# Shaping a minibinder against an Arabidopsis F-box associated protein

The target is an F-box associated domain-containing protein from Arabidopsis, possibly a single domain of it, and the binder has 88 residues.

Target sequence: MISYLGYDPVEKQYKVLTWFDGFEEYQVLTLGIGEPSWRNIKCCRPHLHYPLYKGICINGVLYYVGTVTGLLKDFMVVCFDVKYENFRFVEEGDAYLRLVGVTQRNEIVLATCYAVPFYLFYYNMERKTIIRLQIQGMEVFP

Starting design: MSKKEALRALTVLLLALSDPSAVSSISRKDDDVIDIEVGNYKIKIEEIDKDPNVVDIKITIEDGNYIFEIEQEMTEDDYDELKSRLLS

Backbone model:
Amino acid sequence: MISYLGYDPVEKQYKVLTWFDGFEEYQVLTLGIGEPSWRNIKCCRPHLHYPLYKGICINGVLYYVGTVTGLLKDFMVVCFDVKYENFRFVEEGDAYLRLVGVTQRNEIVLATCYAVPFYLFYYNMERKTIIRLQIQGMEVFP
Amino acid sequence: MSKKEALRALTVLLLALSDPSAVSSISRKDDDVIDIEVGNYKIKIEEIDKDPNVVDIKITIEDGNYIFEIEQEMTEDDYDELKSRLLS
């Protein structure tokens, strides 16, 4: 079971998005007016979560890396809108990526893991665009 | 862990984050650790690493029988806000 904490800044509400191991089930927990409950949510593109990846919630959107194949050779960058509880897929490719950081210009930075050439991906959250930069010499830092 | 046990643990976490005044105690053990007690639940929020403009956090929720963990990143600004809400 893997969970992420999301925050909706408009409604000022925390939610938890959860995946159960061995299942492609997406469930959301909220504090409602009544009793709290898990709700199953549907995604138009079934995907798996990498167990070693960490997501990040920024301005009401949960970003994480998914995979279609379940192999460490493909990725998709997934956006989960915390308020509306829907998924968007903003990039995909043939690499094993991890989230590295966020720039002061609202760009999510992702990097290839254990690969040569070593790439950085900059995803601009406002423009919804991504660029790839090859980094020379990264393989010399153990 | 069953879905029911996970629901209970995460509900307590959401309650603590949504209404910090309703928790039994909140303390900062050192620079990297916030301890929260809600009834028989103990919640620990740890800063375990930093990257540019993000922090890597681990949230542990336990009740003596079960341990539930969340590990994720937050922006430094969002983490500072979370700490401010919990420690004010």
């Amino acid at each position: 079971m893997i969970s992420y904490l999301g925050y909706d800044p408009v409604e000022k509400q925390y939610k938890v998005l959860t995946w159960f191991d061995g299942f492609e089930e997406y469930q959301v927990l909220t504090l409602g007016i009544g009793e709290p409950s898990w709700r199953n949510i549907k995604c138009c593109r079934p995907h798996l979560h990498y167990p070693l990846y960490k997501g990040i919630c920024i301005n009401g959107v949960l970003y994480y890396v998914g995979t279609v194949t379940g192999l460490l050779k493909d990725f998709m960058v997934v956006c989960f809108d915390v308020k509306y509880e829907n998924f968007r897929f903003v990039e995909e490719g043939d690499a094993y990526l991890r989230l590295v950081g966020v720039t002061q210009r609202n760009e999510i930075v992702l990097a290839t893991c254990y690969a040569v050439p070593f790439y950085l991906f900059y995803y601009n959250m406002e423009r919804k665009t991504i660029i790839r930069l090859q980094i020379q010499g990264m393989e010399v830092f153990p | 862990m069953s879905k029911k046990e996970a629901l209970r643990a995460l509900t307590v976490l959401l309650l603590a984050l949504s209404d910090p005044s309703a928790v039994s105690s909140i303390s900062r053990k050192d620079d990297d650790v916030i301890d929260i007690e809600v009834g028989n639940y103990k919640i620990k929020i740890e800063e375990i690493d930093k990257d540019p403009n993000v922090v890597d956090i681990k949230i542990t929720i336990e009740d003596g029988n079960y341990i539930f963990e969340i590990e994720q990143e937050m922006t430094e600004d969002d983490y500072d806000e979370l700490k401010s809400r919990l420690l004010s």

All structures and binding effects here come from computation, not experiment.

The binder's first helix lies across the target's strands, with Leu7, Leu10, Leu14 and Leu17 covering a largely nonpolar surface that includes target Leu5, Tyr14, Val16, Leu29 and Trp38. Binder strand 5 makes hydrogen bonds to the backbone of target Leu5 and Gly55. Three salt bridges add to this: binder Lys3 with target Glu25, and binder Asp56 and Glu71 with target Lys54.

Mutations are always in the binder. Each design is made from and compared with the running best, initially the starting design.

## Design 1: A6I/I70Y/R85M

With A6I/I70Y/R85M, predicted affinity falls sharply and no reliable complex emerges. Ala6 and Ile70 had rested on target Met1 and Ser3, while Arg85 only grazed Tyr7 and Tyr14. Enlarging the first two may crowd the interface.

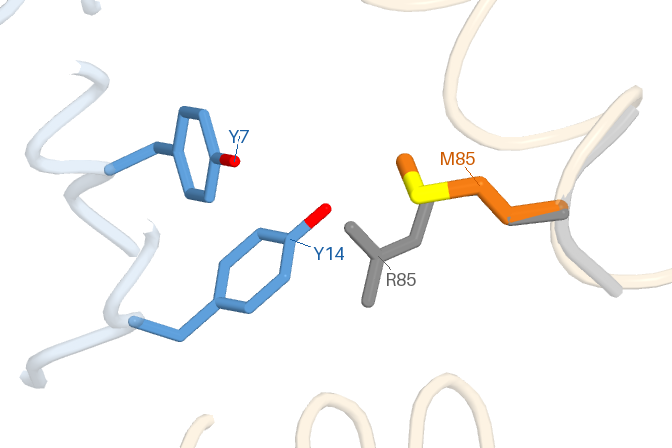
R85M, overlaid on the starting pose near target Tyr7 and Tyr14; in all close-ups, old side chains are gray, new ones orange and target residues blue. Each close-up shows one of several predicted models, with close polar atoms joined by dashes; the description keeps to bonds found in a majority of the models.

## Design 2: L7R/L10I/N53S/E71Y

L7R/L10I/N53S/E71Y ranks lower. Arg7 leaves target Leu29 and Pro36 for Phe20 and a hydrogen bond to Gln27, and Ile10 still covers Val16 and Trp38. Ser53 loses the hydrogen bond to target Val102, and Tyr71 the salt bridge to Lys54. No single loss can be blamed.

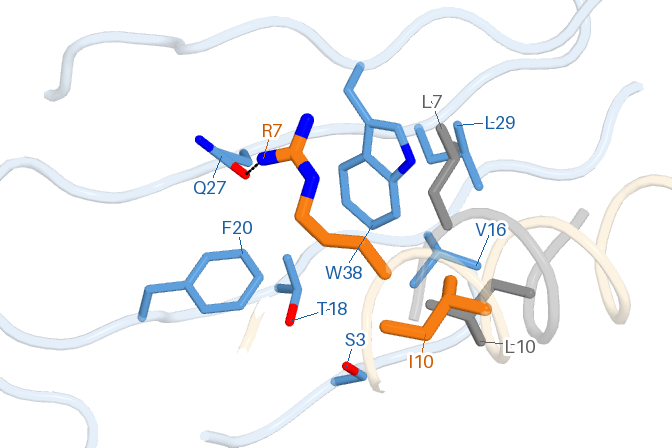
L10I and L7R among target Val16, Phe20, Gln27 and Trp38.

## Design 3: A6Y/L14F/V54I/E73S

A6Y/L14F/V54I/E73S is a poorer predicted binder, although Tyr6 adds contacts with target Thr18 and Phe20, Ile54 reaches Ile58, and Ser73 bonds to Cys57 through its backbone. Phe14 abandons target Tyr14, Val16 and Leu29 for the Gly32–Pro36 stretch, and binder Leu17 leaves target Leu5 and Tyr14. The larger rings may displace the helix.

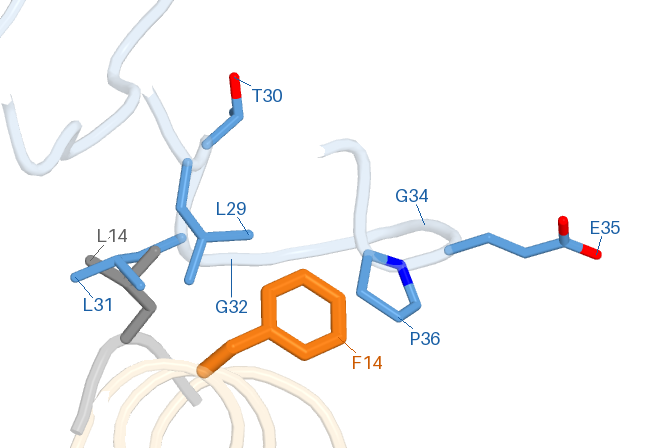
L14F beside target Leu29, Leu31, Gly32 and Pro36.

## Design 4: D51E/M74Q/T75W

D51E/M74Q/T75W is predicted to be neutral. Positions 51 and 74 have little contact before or after. Trp75 keeps threonine's contact with target Ile58 and adds a backbone hydrogen bond to Cys57. Elsewhere, binder Glu81 pairs with target Lys12 while binder Asn53 loses its bond to Val102, so gains and losses may cancel.

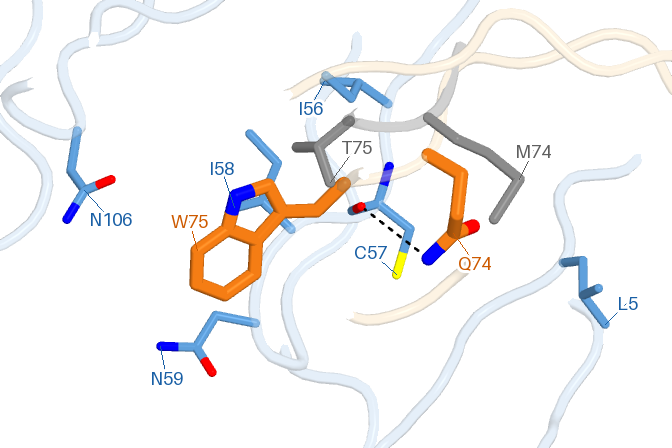
T75W and M74Q near target Ile56, Cys57 and Ile58.

## Design 5: L17I/D56N/F68M

Predicted affinity holds steady with L17I/D56N/F68M. Ile17 covers target Leu5 and Tyr14 as leucine did, and Met68 keeps Met1 but loses Ser3. Uncharged Asn56 still touches target Lys54, suggesting that this salt bridge is dispensable.

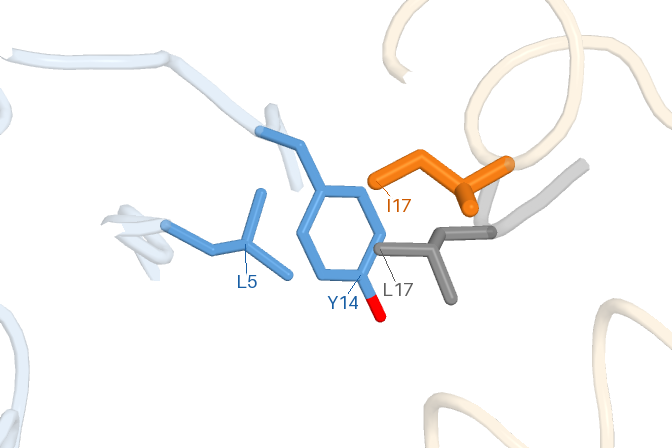
L17I against target Leu5 and Tyr14.

## Design 6: K3M/D51A/N53L

K3M/D51A/N53L ranks about level. Met3 stays on target Phe20 but cannot pair with Glu25, and Ala51 gives up only a marginal contact. Leu53 trades the hydrogen bond to target Val102 for packing along Val102, Thr103 and Gln104. Neither polar link appears essential.

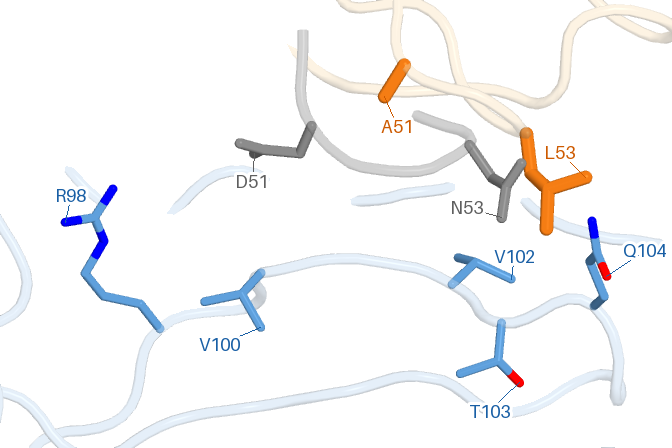
N53L and D51A near target Val100, Val102, Thr103 and Gln104.

## Design 7: E71I/E73R/L82I

E71I/E73R/L82I is computed to be strongly unfavorable, with no dependable binding pose. Both glutamates had lain against target Lys54, whereas Leu82 hardly met the target. Removing two negative charges and adding a positive one beside that lysine plausibly causes repulsion.

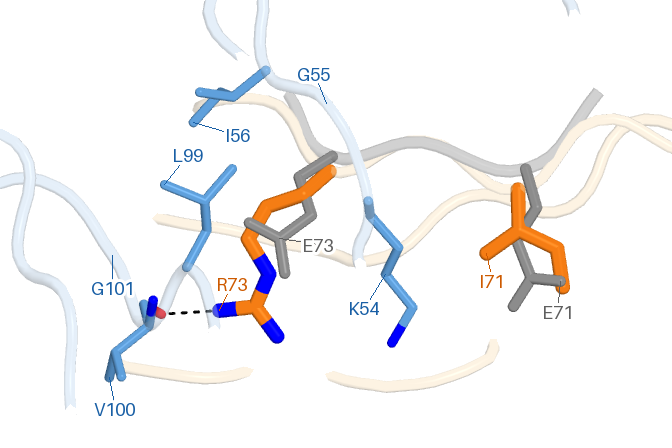
E73R and E71I around target Lys54, Ile56 and Leu99.

## Design 8: L10D/L17Q/Q72N

L10D/L17Q/Q72N ranks far lower, and its placement is uncertain. Polar groups replace the leucines that covered target Val16 and Trp38, and Leu5 and Tyr14. Asparagine may also be too short to keep Gln72's hydrogen bond to the target Leu5 backbone. These effects cannot be separated here.

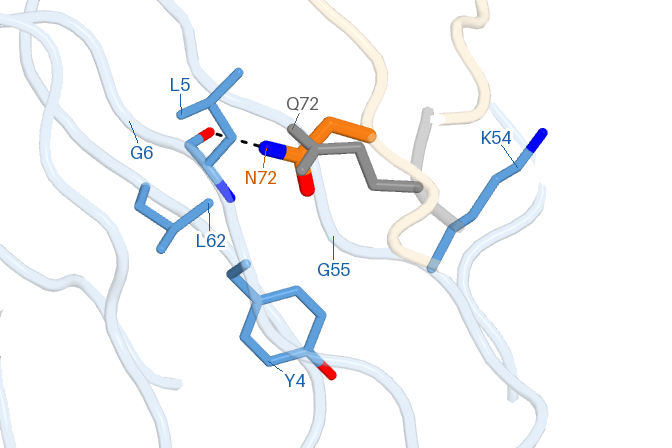
Q72N near target Tyr4 and Leu5.

## Design 9: L7V/L10F/L14F/D56L

Predicted affinity drops steeply with L7V/L10F/L14F/D56L, leaving no trustworthy pose. Three leucines that fitted around target Val16, Leu29 and Trp38 change size together, and the charge pairing of position 56 with Lys54 is removed. The helix face stays nonpolar, so shape may be the problem.

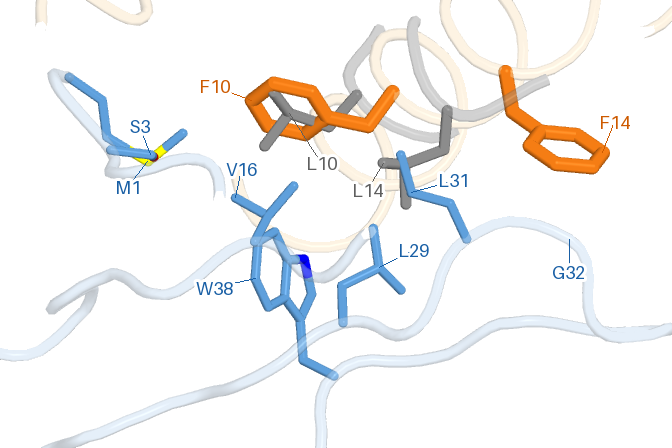
L14F and L10F near target Val16, Leu29, Leu31 and Trp38.

## Design 10: S18T/D78N/L82A

S18T/D78N/L82A is a much poorer predicted binder. All three sites started with only faint contact. Thr18 now meets target Tyr14, Asn78 bonds to the Cys57 backbone, and Ala82 no longer reaches the target. Binder Phe68 also leaves target Ser3, but these small shifts do not explain so large a decline.

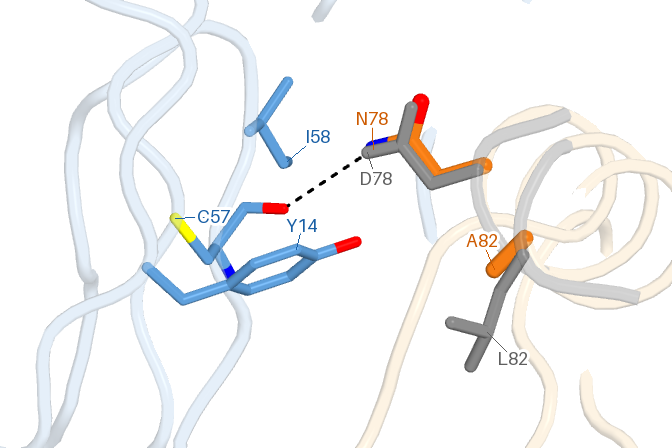
D78N and L82A near target Tyr14, Cys57 and Ile58.

## Design 11: L7M/L10F/L17Q

L7M/L10F/L17Q is predicted to be highly deleterious and yields no well-defined complex. It repeats L10F from design 9 and L17Q from design 8. A bulky ring over target Val16 and Trp38, or an amide over Leu5 and Tyr14, may fit badly, though neither is tested alone.

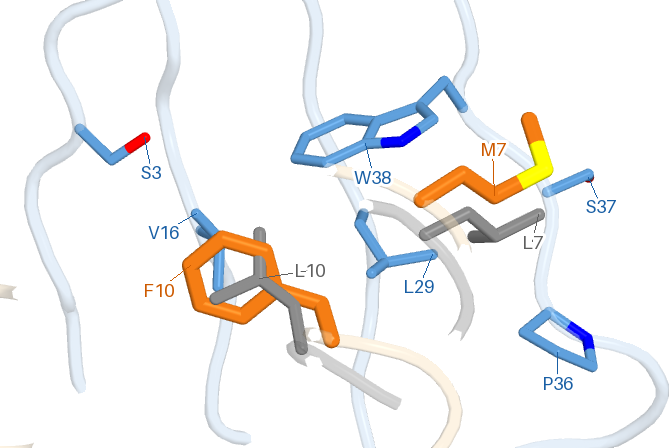
L10F and L7M beside target Val16, Leu29, Pro36 and Trp38.

## Design 12: K3W/N53V/I59A/E71K

K3W/N53V/I59A/E71K ranks far lower and cannot be placed reliably. It removes the side chains that bonded to target Glu25, Val102 and Lys54, and trims a strand residue that only brushed Leu5. As in design 7, a positive charge arrives beside target Lys54 and may be repelled.

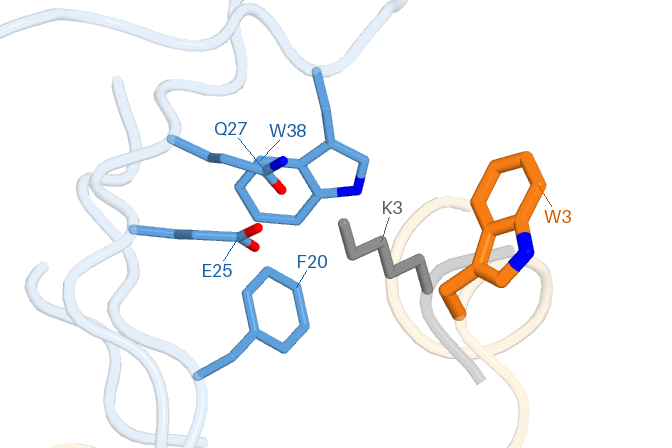
K3W, overlaid on the starting pose near target Phe20, Glu25 and Trp38.

## Design 13: L7K/L14I/N53R

With L7K/L14I/N53R, predicted affinity rises, and this becomes the running best. Lys7 leaves target Leu29 and Pro36, lying along Phe20 and Trp38 and bonding to Gln27. Ile14 shifts from target Thr30 and Leu31 toward Lys15, keeping Tyr14 and Leu29. Arg53 reaches past target Val102 to bond with the Thr103 backbone.

Arg7 made the same contacts as Lys7 in the lower-ranked design 2, so those contacts alone do not ensure a gain.

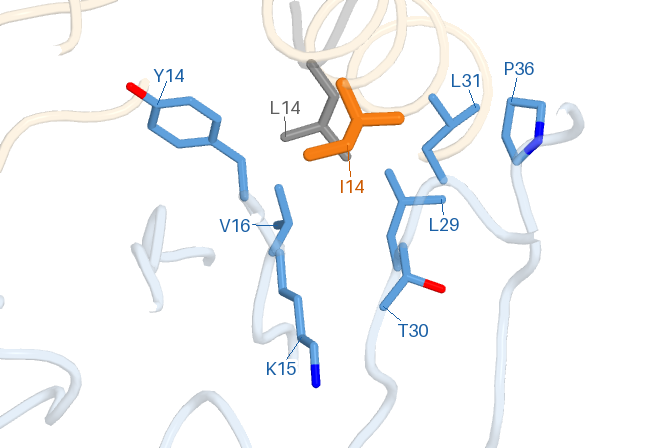
L14I against target Tyr14, Lys15, Val16 and Leu29.

## Design 14: L15F/S18I/Q72L

L15F/S18I/Q72L is computed to be very unfavorable, with no convincing pose. Larger side chains replace those on target Pro36 and Leu31. Leucine also lacks the amide with which Gln72 bonded to the target Leu5 backbone, and leaving that backbone group unpaired may be costly.

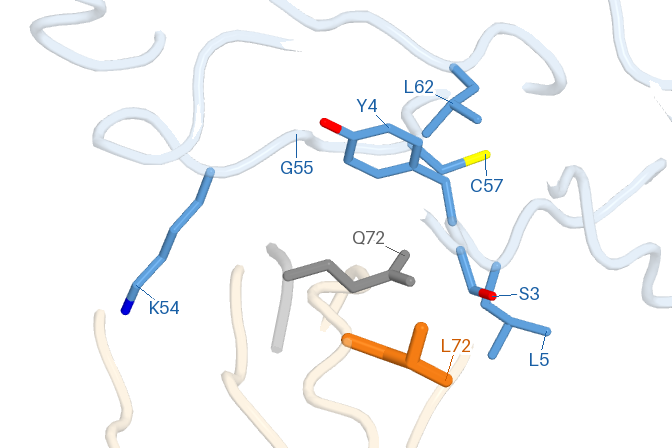
Q72L beside target Tyr4, Leu5 and Gly55.

## Design 15: K3R/S18N/E71N/E73F

K3R/S18N/E71N/E73F is a better predicted binder and is carried forward as the running best. Arg3 preserves the salt bridge to target Glu25, and Asn18 adds a hydrogen bond to the Tyr14 backbone. Asn71 gives up its pairing with target Lys54.

Phe73 keeps the backbone bond to target Gly55, loses the one to Cys57, and spreads over Lys54, Ile56 and Leu99. A ring suits these aliphatic surfaces, though credit belongs to the set.

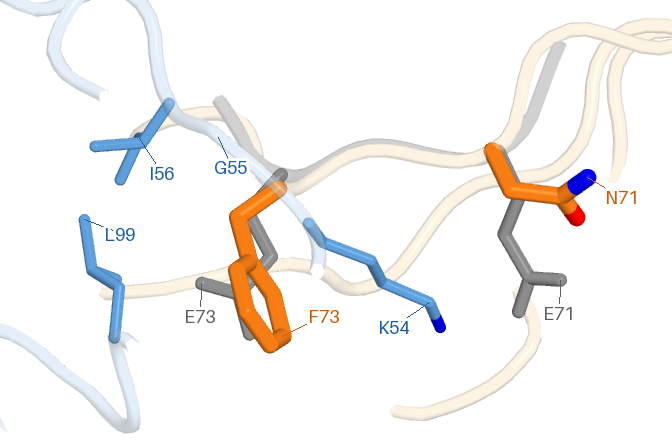
E73F and E71N near target Lys54, Gly55, Ile56 and Leu99.

## Design 16: L10D/D78M/L87Q

L10D/D78M/L87Q leaves predicted affinity essentially unchanged and is not kept. Asp10 still touches target Val16 and Trp38, and its hydrogen bonds to the Ser3 and Thr18 hydroxyls may offset the cost of burying a charge. Met78 gains packing on target Leu5, Tyr7 and Cys57, while position 87 stays off the interface. L10D therefore need not have caused the decline in design 8.

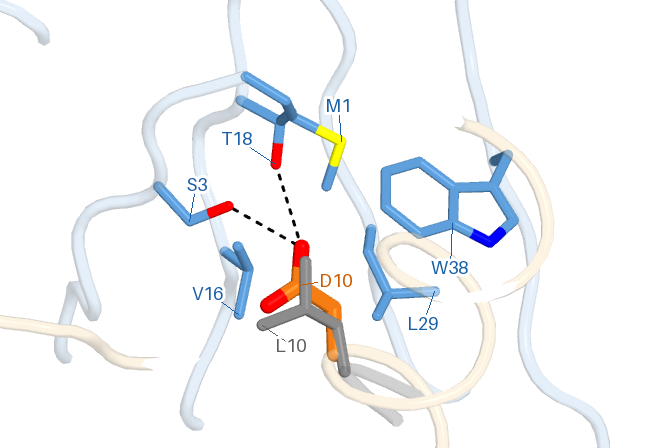
L10D among target Ser3, Val16, Thr18 and Trp38.

## What the target wants

The best overall is design 15, which carries K3R/L7K/L14I/S18N/N53R/E71N/E73F and has a confidently modelled interface.

Final design: MSRKEAKRALTVLILALNDPSAVSSISRKDDDVIDIEVGNYKIKIEEIDKDPRVVDIKITIEDGNYIFEINQFMTEDDYDELKSRLLS

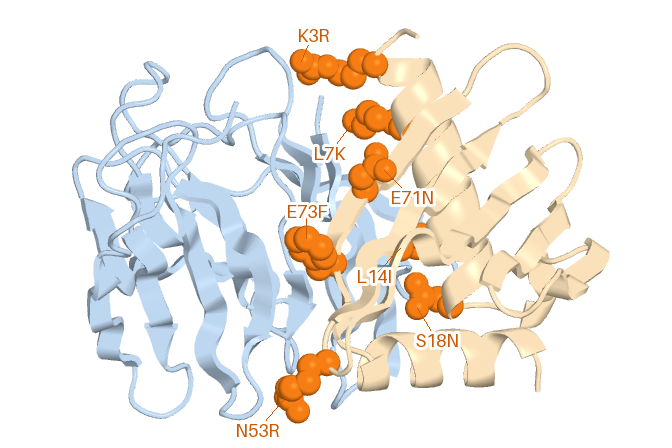
The final complex, with the target pale blue, the binder pale orange and the changed side chains as orange spheres.

Since every design changes several residues, the lessons are inferences. On the binder's first helix, the predictions favor isoleucine at 14 and leucine or isoleucine at 17, covering target Leu5, Tyr14, Val16 and Leu29. Position 10 takes leucine, or aspartate where hydroxyl partners are in reach. Around this core, they favor Arg3 toward target Glu25, Lys7 toward Gln27 and Asn18 toward the Tyr14 backbone.

On the other side of the interface, they favor keeping binder Gln72 bonded to target Leu5, with Phe73 over target Ile56 and Leu99 and Arg53 reaching Thr103 and Asn106. Individual salt bridges to target Lys54 appear optional.

The changes to avoid, seen only in lower-ranked designs, are enlarging binder position 6, phenylalanine at 10 or 14, glutamine at 17, replacing Gln72, and a positive charge at 71 or 73.